Our target is a bacterial phosphoribosyl-ATP pyrophosphatase.

Target sequence: MHTIFSTLESLIADRLQAAPEASYVASLNAKGLDAILKKIGEESSEVIIAAKNASHDEIVYEACDLIFHLFILLKQQNIPLSDIEKELTRRLGVSGLTEKANRNTN

Starting minibinder: GEEEEERMTQEGRLQAVITLEDAIHVRSLERDPDVTPRQVRILIGLIKEARAQVRRANIFPSVRRALVATANALIARLEVLLRRVEAQ

Predicted structure:
Amino acid sequence: MHTIFSTLESLIADRLQAAPEASYVASLNAKGLDAILKKIGEESSEVIIAAKNASHDEIVYEACDLIFHLFILLKQQNIPLSDIEKELTRRLGVSGLTEKANRNTN
Amino acid sequence: GEEEEERMTQEGRLQAVITLEDAIHVRSLERDPDVTPRQVRILIGLIKEARAQVRRANIFPSVRRALVATANALIARLEVLLRRVEAQ
Repeated sequence: MHTIFSTLESLIADRLQAAPEASYVASLNAKGLDAILKKIGEESSEVIIAAKNASHDEIVYEACDLIFHLFILLKQQNIPLSDIEKELTRRLGVSGLTEKANRNTN
Repeated sequence: GEEEEERMTQEGRLQAVITLEDAIHVRSLERDPDVTPRQVRILIGLIKEARAQVRRANIFPSVRRALVATANALIARLEVLLRRVEAQ
């Protein structure tokens, strides 16, 4: 699957292999899970602030920063993006296709 | 050929994600009320090193120009930040 998000996932994996003094991603990961979680909280707050400022460009910018740090967490926890995609697909499919499939199995 | 172009594309993506990391780091420092001059100077140095790597990398010239321009802009922003932090 070749999306910009799967490309970003692969590139973050590569940056995690760099020396901590040479890569923000590797440095953050070397500080540990709590440091990554703190950044996620901070970027989440920046999204809220951008939305309250009603700034389209700030919202996009902060959402990208949040997504970037979420992908660091996922990689650090060995959770592939495909697991996220599968769960979202399941949720979106439940509205009609699952109900139809349940009926046909009877 | 096609293999060389693919290698140049992949190298360009690697350099682009490094530049993206740097941009995110700059914004993080700009928002940090406890940022120190030392933190800012270290990041300036890292971005200068990344810019040098972009200049050497086997990447398309248009990609090189864009990434060097971005690095220059990030350095300029950090120099402004450094002056503000040192004046406090």

Every structure and binding change here is computed, not measured in the lab.

We begin with R to Y at position 31, in the binder's first helix, where arginine forms salt bridges with target E43 and E62 and rests against E46. This mutant is predicted to be on par with the starting design, which we keep. The tyrosine only grazes E46, but small packing changes elsewhere may offset the lost bridges.

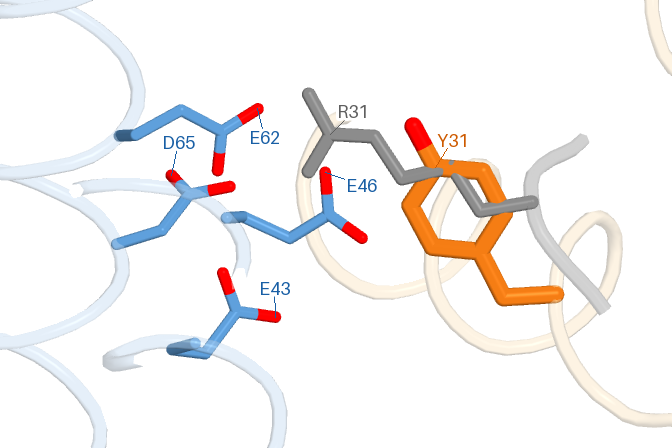
R to Y at binder position 31 near target E43, E46, E62 and D65, with the old side chain gray, the new one orange and target residues blue. Dashes in these pictures mark polar contacts in a single prediction; some don't hold up in repeat predictions, and the text doesn't count them.

On the same helix, binder I18 lies against target R15. Introduce I to W at position 18 and you get no real shift in predicted binding, so isoleucine stays. The tryptophan finds no lasting partner, which suggests that this contact is dispensable.

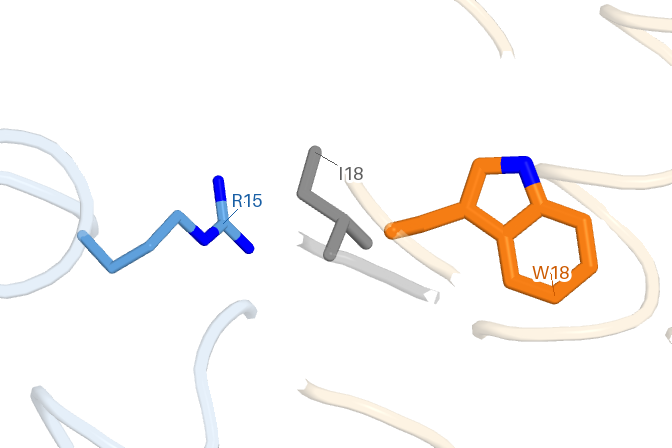
I to W at binder position 18, beside target R15.

Now take E to L at position 21. This first-helix glutamate touches target R15 and V25, forms a salt bridge with R15, and hydrogen bonds to S23 and the V25 backbone. With leucine present, the binder's hold is predicted to loosen greatly. No reliable bound arrangement emerges, probably because leucine can make none of those polar interactions.

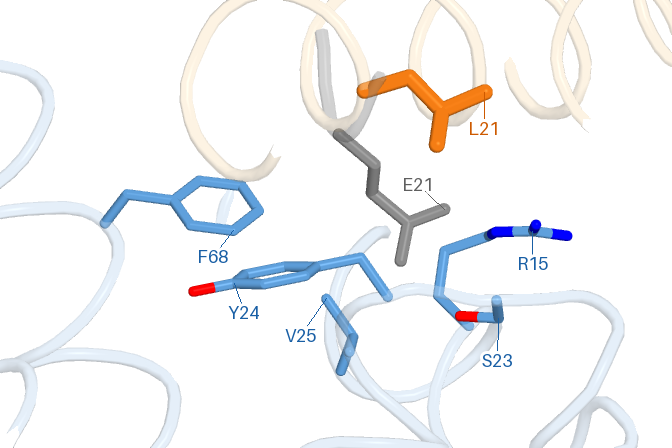
E to L at binder position 21, overlaid on the earlier pose with target R15, S23, Y24, V25 and F68.

E to D at position 21 keeps the charge that pairs with target R15, on a side chain one carbon shorter. Predicted binding comes out weaker than for the best design so far. The binder's placement is again uncertain, so reach seems to matter as well as charge.

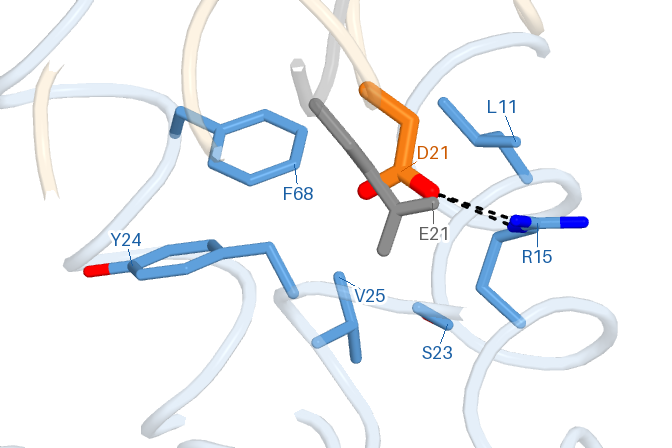
E to D at binder position 21, with target R15, S23, V25 and their neighbors.

Further along, binder R27 leans on target Y61. The mutant with R to K at position 27 is expected to bind more avidly, and it becomes the best design so far. Lysine forms salt bridges with target E43, E62 and D65. Its compact charged tip may fit this acidic cluster better than arginine's broad, flat one.

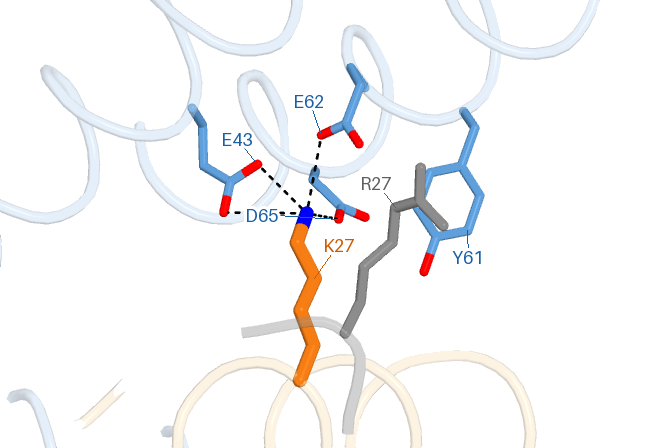
R to K at binder position 27, with target E43, Y61, E62 and D65.

With K27 in place, the substitution is I to Y at position 24, where the binder's isoleucine sits against target Y24, D65 and F68. The predicted verdict is destabilizing for binding. The new ring keeps D65 and F68 but loses target Y24, perhaps because it is too bulky to settle as isoleucine does.

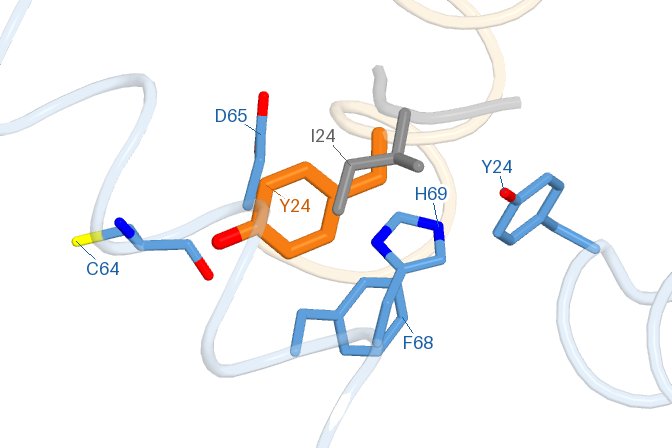
I to Y at binder position 24, among target Y24, C64, D65, F68 and H69.

V to A at position 17 trims a first-helix side chain that touches target R15. The prediction is a poorer binder than the best design so far. It has no well-defined docking position, suggesting that valine's nonpolar bulk helps seat the helix.

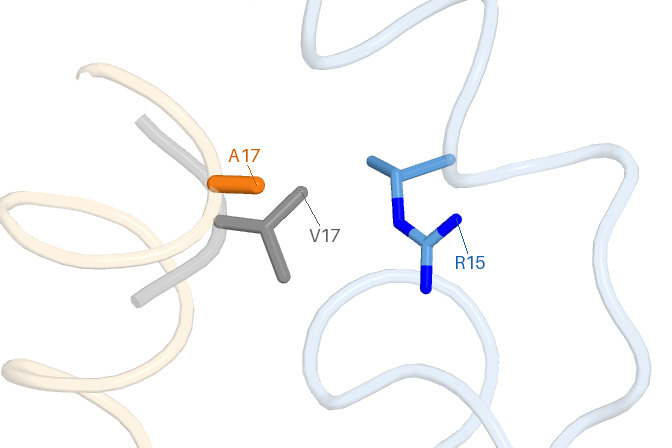
V to A at binder position 17, beside target R15.

Binder E2, at the start of that helix, has no stable contact with the target. Make it E to N at position 2 and computed binding hardly moves, so we keep glutamate. Asparagine finds no partner either, presumably being too far from the interface.

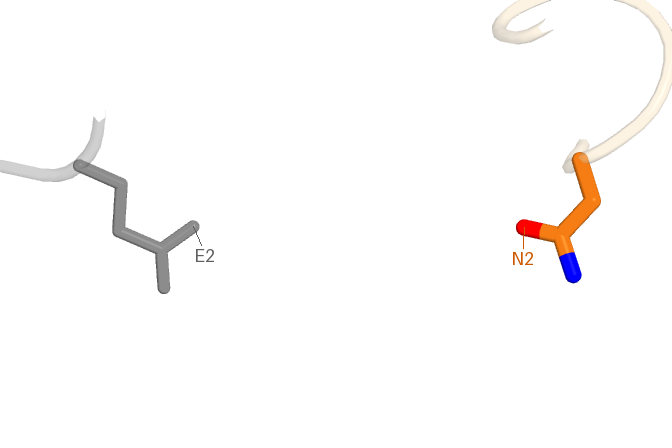
E to N at binder position 2, with the old binder overlaid on the new pose and no target residue nearby.

Next is R to Y at position 13, where the first-helix arginine forms a salt bridge with target D14. Provided tyrosine is present, the modelled hold tightens, and we carry it forward. It packs against target L11, D14 and R15 and hydrogen bonds to the latter two. That combination is plausibly worth more than the salt bridge.

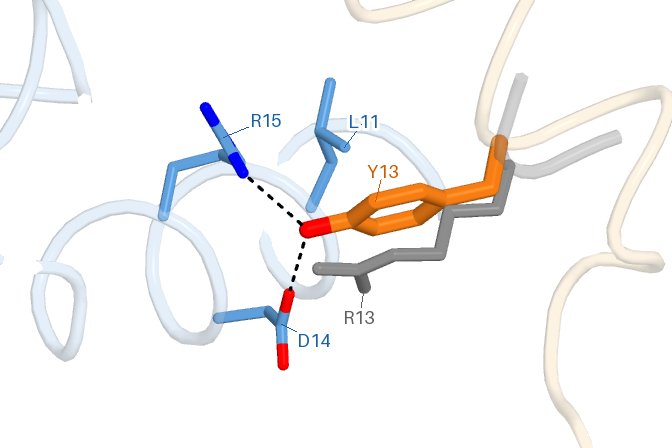
R to Y at binder position 13, with target L11, D14 and R15.

D to L at position 22 changes a first-helix residue with no persistent target contact. Predicted binding comes out far stronger, making this the best design so far. Leucine has no steady partner either, but the binder shifts. Its E6 now meets target M1, and its Q10 touches target H2 and hydrogen bonds to that residue's backbone. Binder Y13 and A16 leave target L11, and Y13 loses its hydrogen bond to target R15. The effect looks indirect, perhaps through leucine's greater preference for helices, but the contacts do not establish the cause.

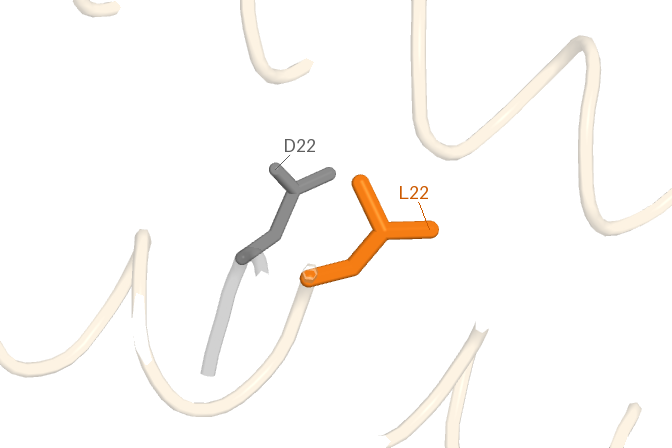
D to L at binder position 22, with no target residue close enough to draw.

Binder H25, about a turn further on, rests against target Y24. The mutant with H to I at position 25 is expected to bind far less avidly than the best design so far. It cannot be placed with confidence, possibly because a branched side chain is a poor substitute for histidine's flat, polar ring.

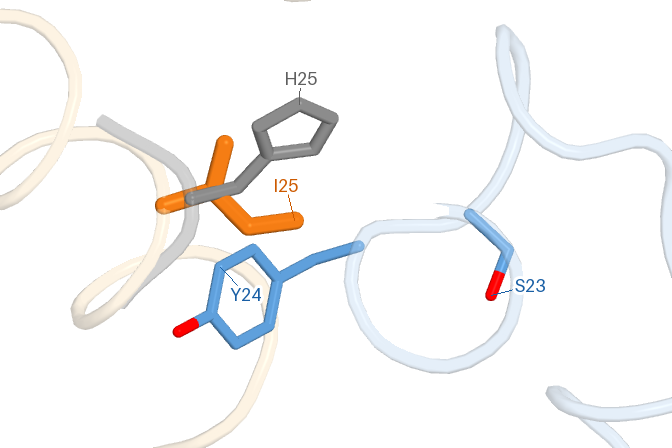
H to I at binder position 25, beside target S23 and Y24.

What about H to L at position 25, at that same contact with target Y24? The computed verdict is strongly destabilizing for binding. Leucine still touches Y24, but the binder moves, gaining packing on target L11 and R15 while releasing M1 and H2. Together, these mutants suggest that nonpolar bulk alone cannot replace histidine.

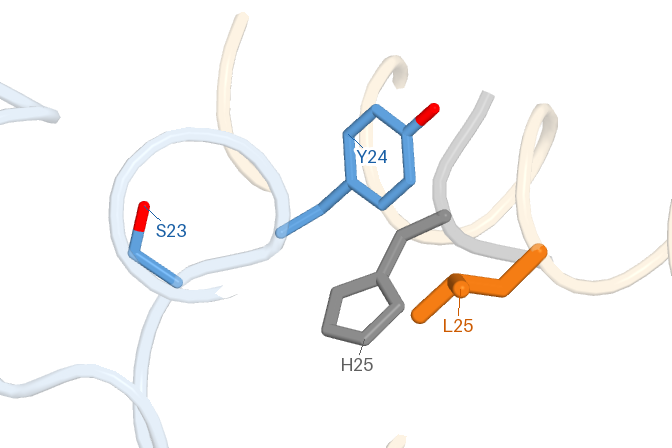
H to L at binder position 25, beside target S23 and Y24.

Over in the binder's third helix, A to L at position 71 enlarges a residue with no regular target contact. It is predicted to be on par with the best design so far, and alanine stays. Leucine also remains clear of the target, which probably explains the indifference.

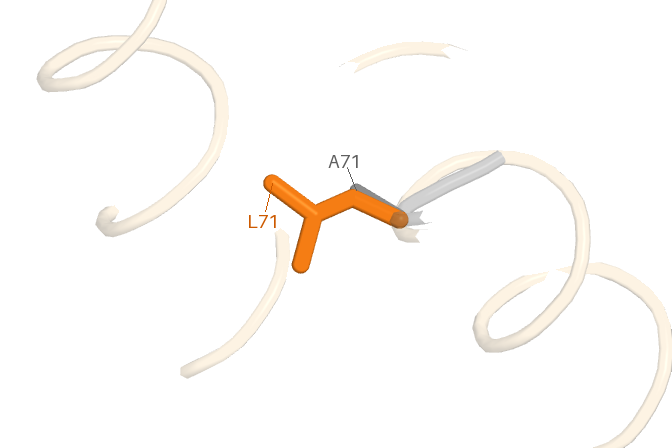
A to L at binder position 71, with no target residue nearby.

We return to binder Y13, which now lies against target H2, T3, I4 and T7. Introduce Y to N at position 13 and you get a steep decline in predicted binding. Asparagine holds none of these contacts, and binder E6 and Q10 lose target M1 and H2. The large ring appears to anchor this end of the interface.

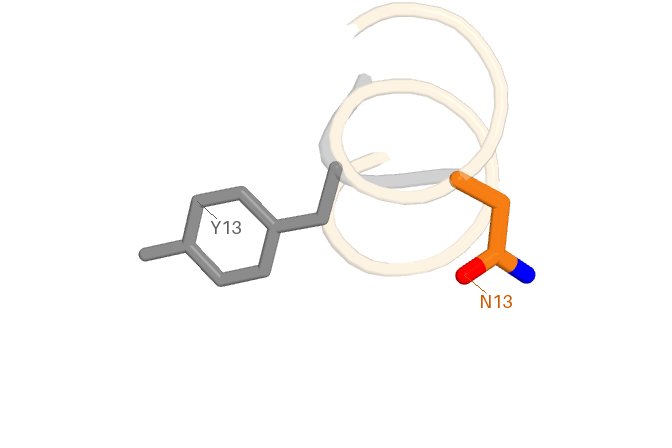
Y to N at binder position 13, with the old binder overlaid on the new pose and no target residue drawn.

S to D at position 28 puts a charge where a first-helix serine touches target Y24. With aspartate present, the hold is expected to loosen sharply. It gains a salt bridge with target K39 but sits close to target E43, and binder E6 loses target M1. Repulsion from E43 may outweigh the new bridge.

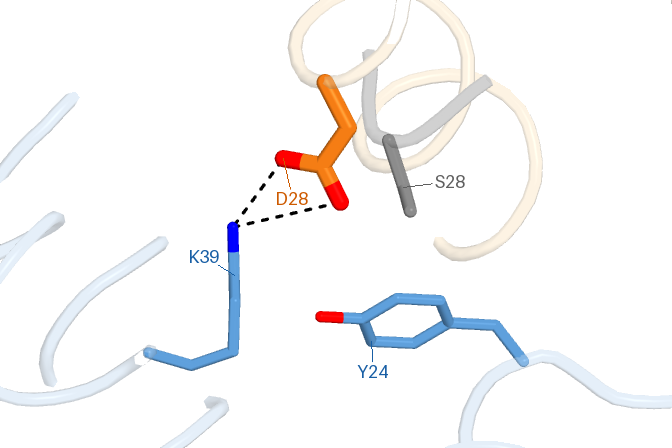
S to D at binder position 28, with target Y24 and K39.

Consider E to T at position 21. The glutamate now packs against target R15, Y24, V25 and F68, keeps its R15 salt bridge, and hydrogen bonds to S23 and the backbones of Y24 and V25. With threonine, modelled binding comes out far weaker than for the best design so far. Only the F68 contact survives. Like the leucine and aspartate mutants, this suggests a need for length and negative charge together.

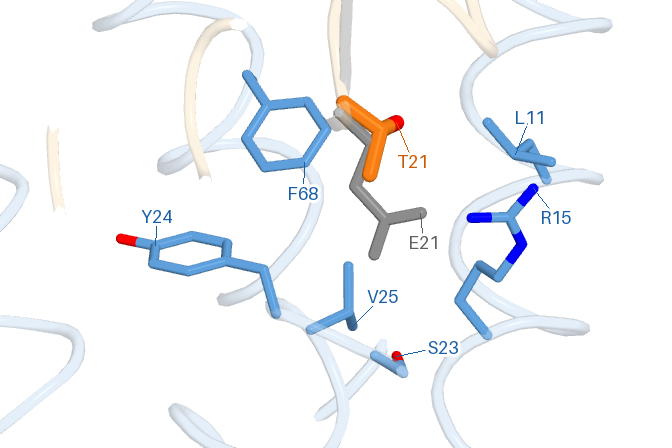
E to T at binder position 21, among target L11, R15, S23, Y24, V25 and F68.

Binder L14, also in the first helix, merely brushes target T7. The mutant with L to A at position 14 is predicted to bind far less avidly than the best design so far. Alanine makes no lasting contact, and binder E6 loses target M1. Those small losses hardly explain so large an effect, so leucine may be supporting the binder's own fold.

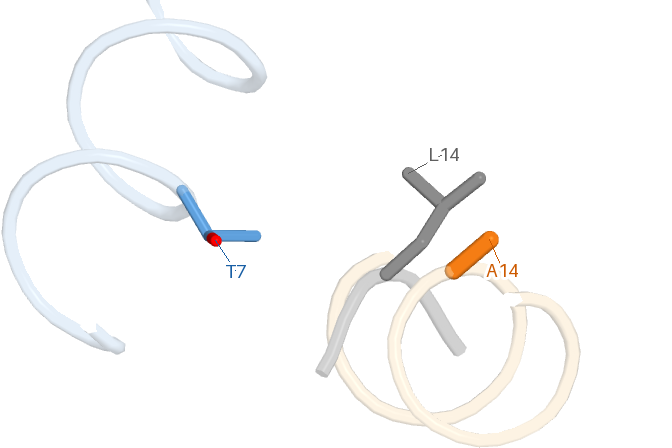
L to A at binder position 14, beside target T7.

The best design overall carries R to K at position 27, R to Y at position 13 and D to L at position 22. It is predicted to bind far better than the start, with a confidently modelled interface.

Final sequence: GEEEEERMTQEGYLQAVITLELAIHVKSLERDPDVTPRQVRILIGLIKEARAQVRRANIFPSVRRALVATANALIARLEVLLRRVEAQ

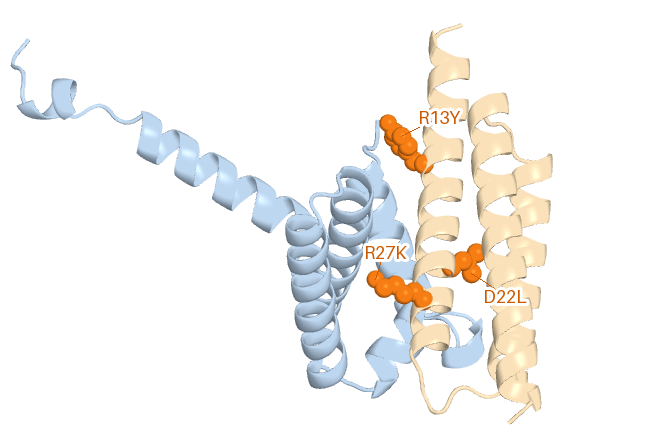
The final complex, with the target pale blue, the binder pale orange and side chains that differ from the start as orange spheres.

So what does this target want? The predictions favor an interface carried mainly by the binder's first helix, centered on a glutamate at position 21 that reaches target R15, S23 and the neighboring backbone. On one side, they favor tyrosine at 13 against the target's N-terminal stretch, and valine at 17 against target I4, T7, L8 and L11. On the other, they favor isoleucine at 24, histidine at 25 and serine at 28 around target Y24, with lysine at 27 facing target E43, E62 and D65. Leucines at binder positions 14 and 22 are preferred despite little or no direct contact.

The substitutions tried at binder positions 2, 18, 31 and 71 make little predicted difference. What the predictions tell us to avoid is shortening or neutralizing 21, shrinking 13, 14 or 17, placing tyrosine at 24, trading the ring at 25 for an aliphatic chain, and putting an acid at 28 beside target E43.